# A nanobody against the loop and helix surface of a MobB domain

The surface covered by the nanobody consisted of a loop carrying polar and aliphatic side chains, an adjoining helical stretch, and nearby lysines. It belonged to a molybdopterin-guanine dinucleotide biosynthesis protein B (MobB) domain-containing protein from Methanomicrobiales. All structures and binding effects described here were computed, not measured.

Target sequence: MKVIQLAGRSNSGKTTFIKKLIPELNKVGPVGVIKHLGDHDYILEKGKDSTVFFEAGAHISIGIDSTKSVIALHNDSLEEMLTFLFRQGISFAVIEGFKKRSFKKIVLGELETENSLLINPDIPTVLNALDLFDDFYPQALTE

Starting nanobody: EVQLVESGGGLVQAGGSLRLSCVASGITVSGRPLAWYRQPPGNERDWVATIDGGKTAYADSVKGRFTVSRDNAKNTLYLQMNSLEPEDTATYYCWDPDNAIWGQGTLVTVSS

Computed backbone of the complex, before any changes:
Amino acid sequence: MKVIQLAGRSNSGKTTFIKKLIPELNKVGPVGVIKHLGDHDYILEKGKDSTVFFEAGAHISIGIDSTKSVIALHNDSLEEMLTFLFRQGISFAVIEGFKKRSFKKIVLGELETENSLLINPDIPTVLNALDLFDDFYPQALTE
Amino acid sequence: EVQLVESGGGLVQAGGSLRLSCVASGITVSGRPLAWYRQPPGNERDWVATIDGGKTAYADSVKGRFTVSRDNAKNTLYLQMNSLEPEDTATYYCWDPDNAIWGQGTLVTVSS
């Protein structure tokens, strides 16, 4: 699974860039997205039975409709979420944030950081460089 | 101290060839990603090519014309540029992503 981390200051256009990147990556393989919310709590939708069950202490709550599922789980580990994406057969894990992590990254704007593989790229540039991003394997996996 | 020093720029006619060199010091060119970027006059700095281990990647505009390579014994990154076009006119920079270090650049001018 390739790990594609985006770095940049607030309002550098990271979210807009990821929204444009997802459809193009999906042509090559399935995409998962992980966003670092920083100091903000994720607010679950009130009044949903799945939210009620999660707040009551369920470790995992899954709401399923006719087309999609929503999952809440008590886990804040990036490594465990990357492992989860890997086990789902995801080809590209797109990470927004986690700037303290040392993955090879796309940098938007004028942020100077280590492991800046691509600086202010367009989408075609990212697609041409896909093989250069870090490979993620769960612990003790070889291949 | 990490330093990247580009050379081999100059004036060349359209259809010509040129080889750029980037001599590294304070790092080894092996076992790390290294890249070429270019800045056309009055424009942003654009990605050209990256080499990382046995892997290479190229911008669409240079595929089939440019080749990135390295010589580990000389600690040098190369960009072989063939079938040059006026649109290839730019200052070419060597880039070390790991240390966030640019070279000083070398000017390439392609005349029609």
């Amino acid at each position: 699974m390739k790990v594609i981390q985006l770095a940049g200051r607030s309002n550098s256009g990271k979210t807009t860039f990821i929204k444009k990147l997802i459809p193009e990556l999906n042509k090559v393989g399935p995409v998962g997205v992980i966003k670092h919310l920083g100091d903000h709590d994720y607010i679950l939708e009130k009044g949903k039975d799945s939210t009620v069950f999660f707040e009551a202490g369920a470790h995992i709550s899954i709401g399923i409709d006719s087309t999609k599922s929503v999952i809440a789980l008590h886990n804040d580990s990036l490594e465990e979420m990357l492992t989860f994406l890997f086990r789902q057969g995801i080809s590209f894990a797109v990470i927004e944030g986690f700037k303290k992590r040392s993955f090879k990254k796309i940098v938007l704007g004028e942020l100077e950081t280590e492991n800046s593989l691509l600086i202010n790229p367009d989408i075609p540039t990212v697609l041409n460089a896909l093989d250069l991003f870090d490979d993620f394997y769960p612990q003790a996996l070889t291949e | 101290e990490v330093q990247l020093v580009e050379s081999g720029g100059g004036l060349v006619q359209a259809g010509g060839s040129l080889r750029l060199s980037c001599v590294a010091s304070g790092i080894t060119v092996s076992g790390r990603p290294l890249a070429w970027y270019r800045q056309p006059p009055g424009n942003e700095r654009d990605w050209v090519a990256t080499i990382d281990g046995g892997k290479t990647a190229y911008a669409d505009s240079v595929k089939g014309r440019f080749t990135v390579s390295r010589d580990n014994a000389k600690n040098t990154l190369y960009l072989q540029m063939n079938s040059l076009e006026p649109e290839d006119t730019a200052t070419y920079y060597c880039w070390d992503p790991d240390n966030a270090i640019w070279g000083q650049g070398t000017l390439v001018t392609v005349s029609s």

Numbering ran sequentially along each chain, without an antibody scheme. The nanobody's CDR3 lay along target N115 to I119, while its CDR2 faced target K104, N128, D131 and L132. Framework residues also took part: Y37 hydrogen-bonded to the backbone of target I119, W102 rested against that residue, and W47 covered target L118 and part of the helix. Each mutant was built on, and compared with, the current lead, the best design up to that point.

## CDR3 and the target loop

The first mutant changed P to I at nanobody position 97, where the proline had rested on target L117 and made backbone hydrogen bonds with N115 and S116. It was predicted to bind more tightly and became the current lead. The isoleucine kept the bond to N115 and lay against both N115 and L117, plausibly burying more of the loop. Elsewhere, nanobody K55 gained contact with target L132, and W47 lost contact with target A129.

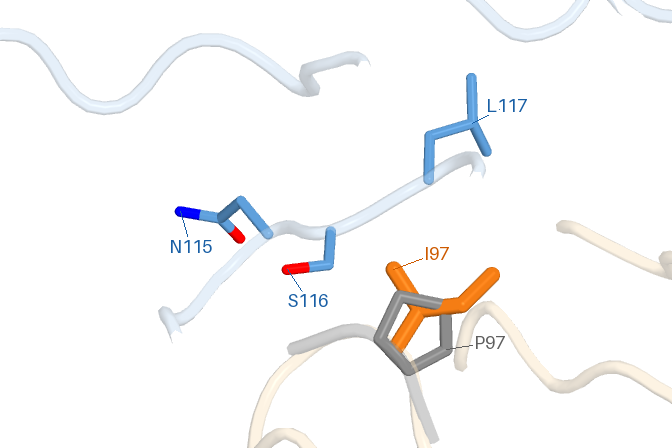
P to I at position 97 beside target N115, S116 and L117, with the old side chain gray, the new one orange and target residues blue. Dashes in these pictures mark polar contacts in a single prediction; a bond that most other predictions lack is treated as absent in the text.

Next came I to F at position 97, in place of the isoleucine lying on target N115 and L117. This was predicted to diminish binding sharply. No reliable pose emerged, and the rigid ring may have been too bulky for the site.

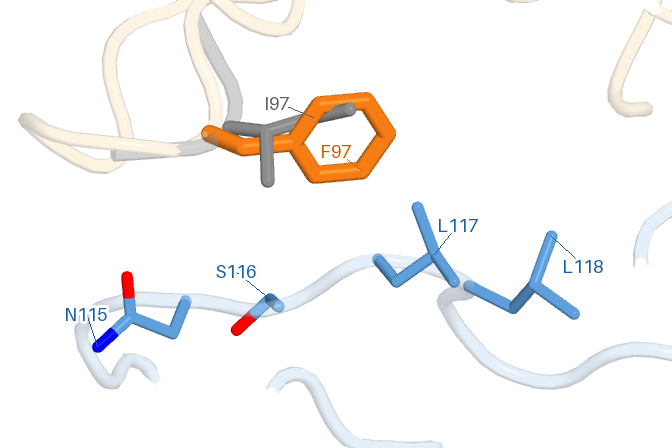
I to F at position 97, overlaid on the lead's pose, with target N115 to L118.

The same isoleucine, with its contacts to target N115 and L117, was then exchanged for a smaller branched residue, I to T at position 97. The mutant was predicted to bind far more weakly. Threonine still touched N115, S116 and L117 and made backbone bonds to the loop, so lost contacts did not explain the result. Its hydroxyl was probably a poor substitute for hydrocarbon beside a leucine.

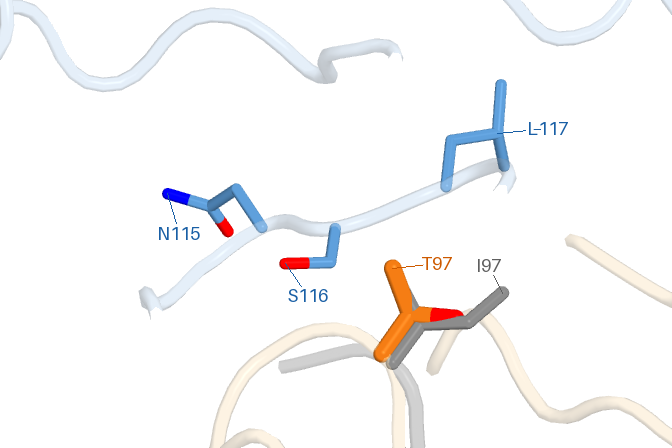
I to T at position 97, with target N115, S116 and L117.

One mutant combined T to S at position 50, A to V at position 59 and I to V at position 97. The original residues had, respectively, rested on target L132, grazed N128 and covered N115 and L117. Together the replacements were predicted to diminish binding greatly, and the complex could not be modelled with confidence. Trimming two packing side chains may have mattered, but their separate effects were unknown.

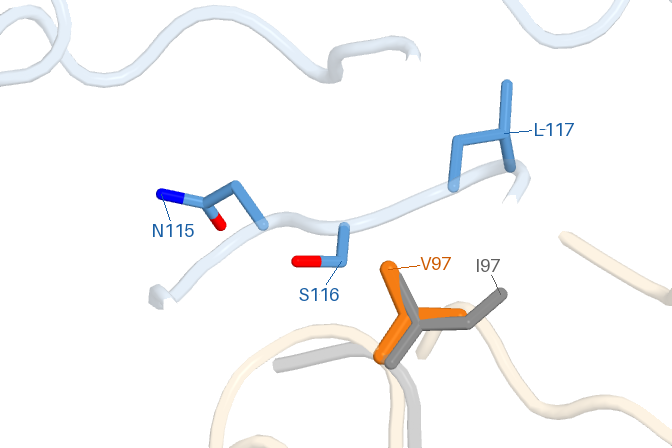
I to V at position 97, with target N115, S116 and L117.

With W to F at position 95, the nanobody gave up a tryptophan that had hydrogen-bonded to the backbone of target S116 and leaned on I119. The replacement was predicted to boost binding and was carried forward. Phenylalanine lacked the hydrogen bond but lay against both S116 and I119, suggesting that the fit of the ring mattered more than its polar link.

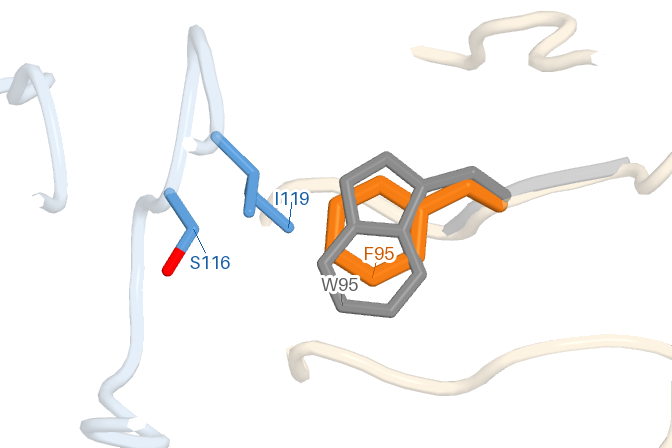
W to F at position 95, with target S116 and I119.

## The charged margins

Another mutant carried D to R at position 52, F to R at position 95 and D to S at position 98. Nanobody D52 had formed a salt bridge with target K104, F95 had covered S116 and I119, and D98 had bonded to N115 through the backbone. It was predicted to bind much more weakly and yielded no dependable pose. Placing positive charge opposite a lysine, or against an isoleucine, could each have contributed.

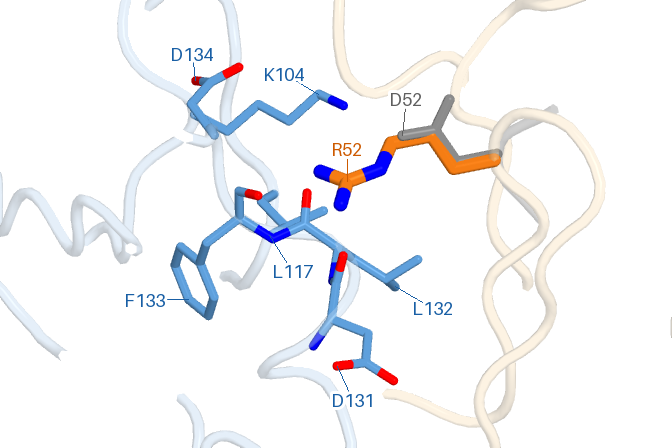
D to R at position 52, overlaid on the lead's pose, with target K104, L117 and D131 to D134.

T to I at position 56, Y to W at position 58 and D to K at position 98 were introduced together. In the current lead, T56 had no persistent target contact, Y58 only brushed target N128, and D98 made its backbone bond to N115. This mutant was predicted to bind more tightly and became the current lead with all three replacements. W58 formed a backbone hydrogen bond to N128, K98 preserved the bond to N115, and I56 still had no lasting contact, while nanobody K63 lost its hydrogen bond to N128. A better seat at position 58 was one possible cause, although no replacement could be credited alone.

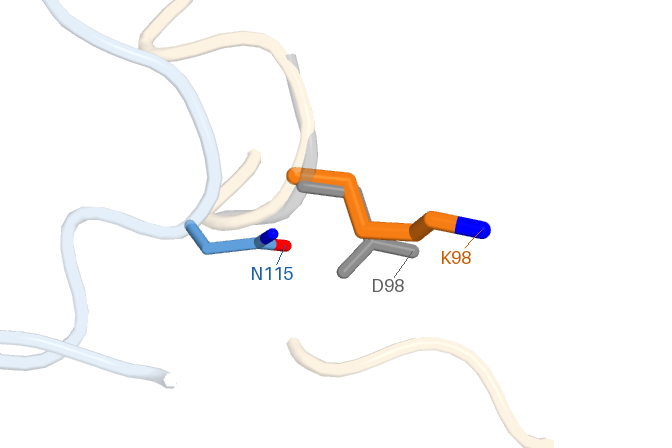
D to K at position 98, with target N115.

K to R at position 55 altered a lysine that had hydrogen-bonded to the backbone of target D131, rested on L132 and sat near the like charge of K2. The mutant was predicted to bind more weakly. Arginine reproduced the same interactions, leaving the difference unexplained by the contacts.

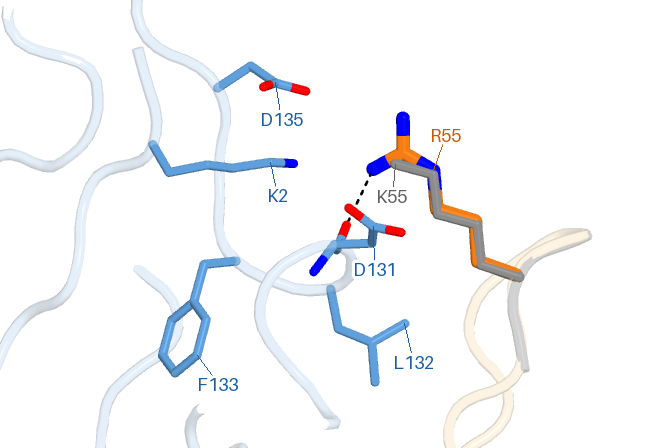
K to R at position 55, with target K2, D131, L132, F133 and D135.

## CDR2 over L132 and K104

The threonine resting on target L132 was replaced next, T to P at position 50. A large loss of binding was predicted. Proline still reached L132, but nanobody W47 came away from target N128 and A129, and A57 from L132. The constrained proline backbone may have shifted its neighbors off the helix.

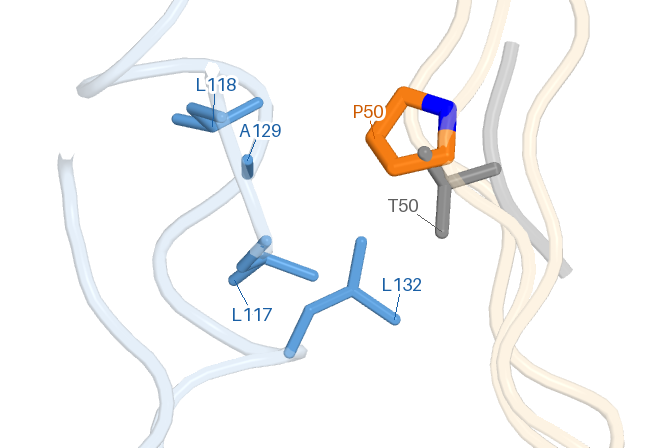
T to P at position 50, with target L117, L118, A129 and L132.

D to T at position 52 exchanged the salt-bridge partner of target K104 for a neutral residue of similar size. This mutant was predicted to bind far more weakly, with no trustworthy pose. Because the replacement stood alone, it pointed to the carboxylate as an anchor that a hydroxyl could not supply.

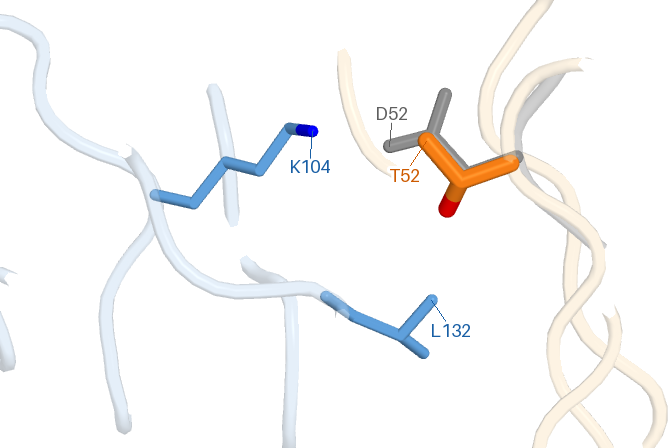
D to T at position 52, overlaid on the lead's pose, with target K104 and L132.

A further mutant joined D to Q at position 52, A to N at position 57 and K to H at position 98. The old residues had paired with target K104, nestled against A129 and L132, and bonded to the N115 backbone, respectively. The combination was predicted to diminish binding severely, and its placement was uncertain. Loss of the salt bridge could have sufficed, though a polar amide over the nonpolar helix face may have added to the cost.

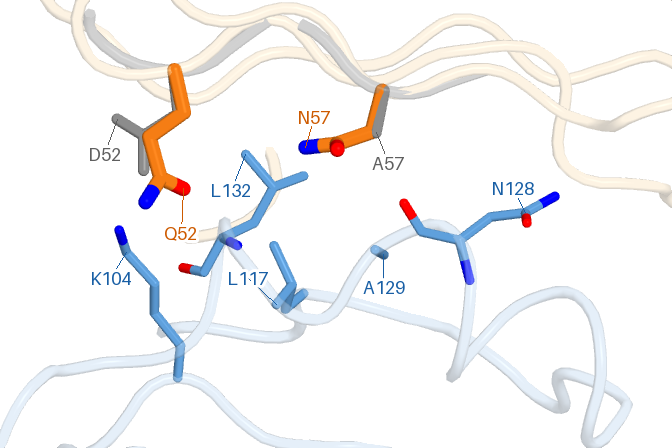
D to Q at position 52 and A to N at position 57, overlaid on the lead's pose, with target K104, L117, N128, A129 and L132.

T to I at position 50 was accompanied by W to F at position 58 and K to R at position 98. T50 had touched target L132, while W58 and K98 had made backbone bonds to N128 and N115. Much weaker binding was predicted. I50 reached L117 and L118 as well as L132, and R98 kept its bond, but F58 only skimmed N128 and nanobody W47 left target A129. The added bulk at position 50 may have lifted the nanobody from the helix, although the smaller ring at 58 could also have been responsible.

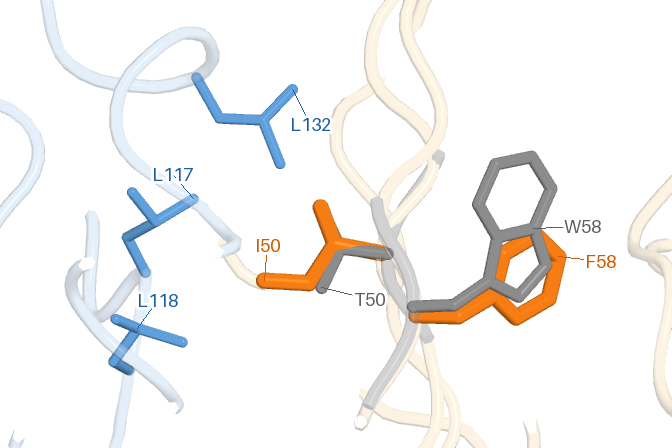
T to I at position 50 and W to F at position 58, with target L117, L118 and L132.

## The loop contact and its flanks

I to D at position 97 replaced the isoleucine that, in the current lead, lay along target N115, S116 and L117 and made backbone bonds to N115 and S116. It was predicted to diminish binding greatly. No convincing pose was found, consistent with the cost of burying a charge against L117.

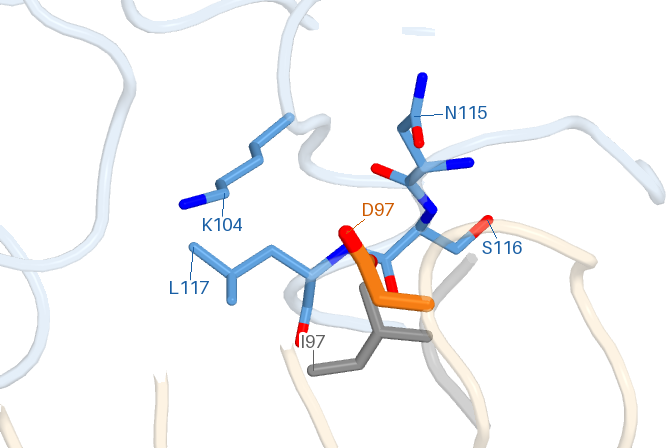
I to D at position 97, with target K104, N115, S116 and L117.

K to M at position 55, A to F at position 57 and I to H at position 97 formed one mutant. K55 had engaged target D131 and L132 near K2, A57 had touched A129 and L132, and I97 had covered the loop. The mutant was predicted to bind far more weakly and could not be placed reliably. Any relief of repulsion from K2 was perhaps outweighed by a lost hydrogen bond or by rings crowding the other sites.

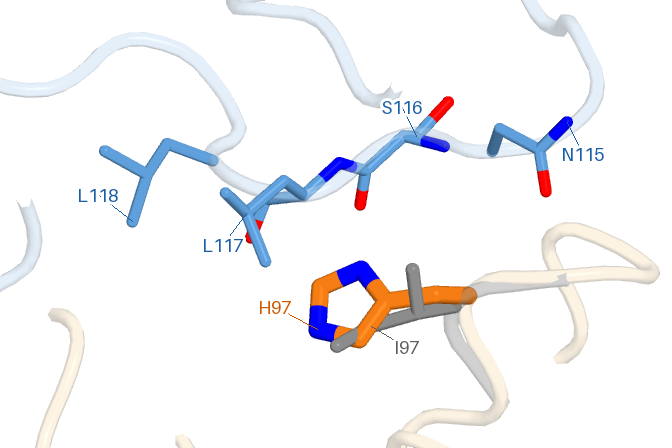
I to H at position 97, overlaid on the lead's pose, with target N115 to L118.

D to F at position 52 put an aromatic ring where the aspartate had paired with target K104. This was predicted to diminish binding steeply. The ring lay against K104, but that contact apparently could not stand in for the charge pair.

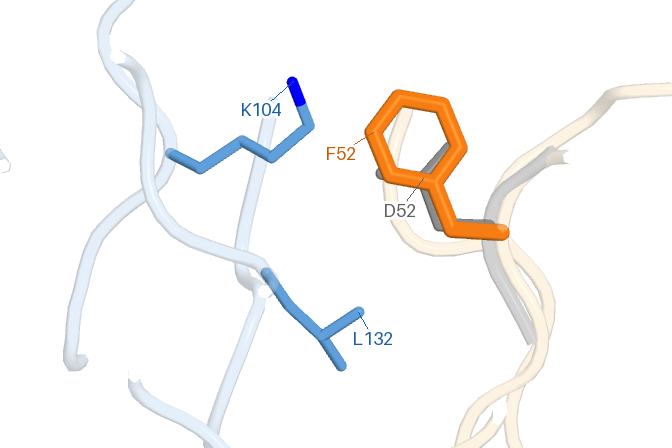
D to F at position 52, with target K104 and L132.

At the edge of CDR3, A to V at position 100 enlarged a residue that had scarcely reached target T113 and S116. The mutant was predicted to bind more weakly. Valine made contact with E112 and T113, but covering these polar residues with hydrocarbon may have cost more than it returned.

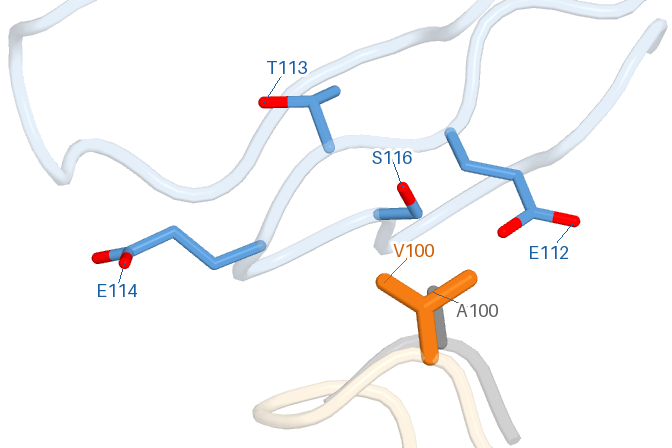
A to V at position 100, with target E112, T113, E114 and S116.

F to V at position 95, I to M at position 97 and K to M at position 98 changed the residues that had covered target S116 and I119, lain along N115 to L117, and bonded to the N115 backbone. Far weaker binding was predicted, without a credible pose. All the new side chains were nonpolar, which suggested that hydrophobicity without the matching shape was insufficient.

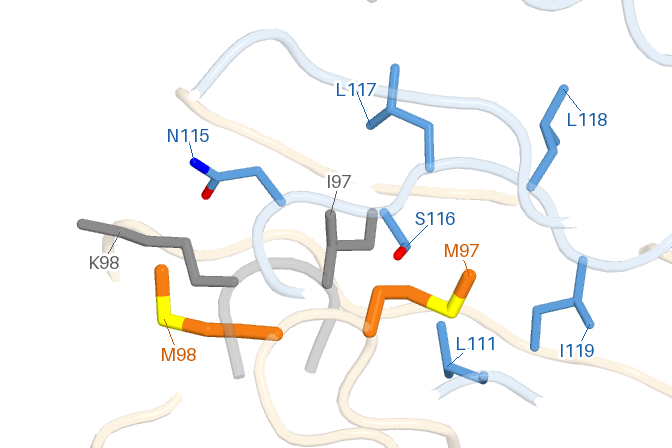
I to M at position 97 and K to M at position 98, with target L111 and N115 to I119.

## The resulting interface

The best design carried T to I at position 56, Y to W at position 58, W to F at position 95, P to I at position 97 and D to K at position 98. It was predicted to bind far more tightly than the starting nanobody, with moderate confidence in the modelled interface.

Final nanobody: EVQLVESGGGLVQAGGSLRLSCVASGITVSGRPLAWYRQPPGNERDWVATIDGGKIAWADSVKGRFTVSRDNAKNTLYLQMNSLEPEDTATYYCFDIKNAIWGQGTLVTVSS

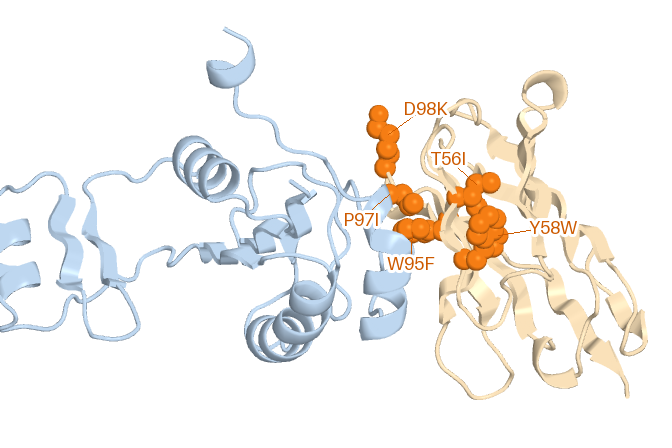
The whole final complex, with the target pale blue, the nanobody pale orange and side chains differing from the start as orange spheres.

## What the target asked of a binder

Along the target loop, the predictions favored closely fitted nonpolar side chains: isoleucine at nanobody position 97 against L117, and phenylalanine at 95 against I119, with backbone hydrogen bonds from positions 97 and 98. Opposite target K104 they favored aspartate at 52. Over the helix they favored keeping the compact T50 and A57 on L132, and lysine rather than arginine at 55. I56, W58 and K98 were supported only as a group. Framework Y37, W47, D60 and W102 completed the interface but were never varied.

The predictions argued against removing the negative charge at 52, placing polar, charged or aromatic residues at 97, introducing proline at 50, and enlarging alanine to valine at 100. Added contact alone did not ensure tighter predicted binding, which appeared to depend on matching both the shape and the charge of each site.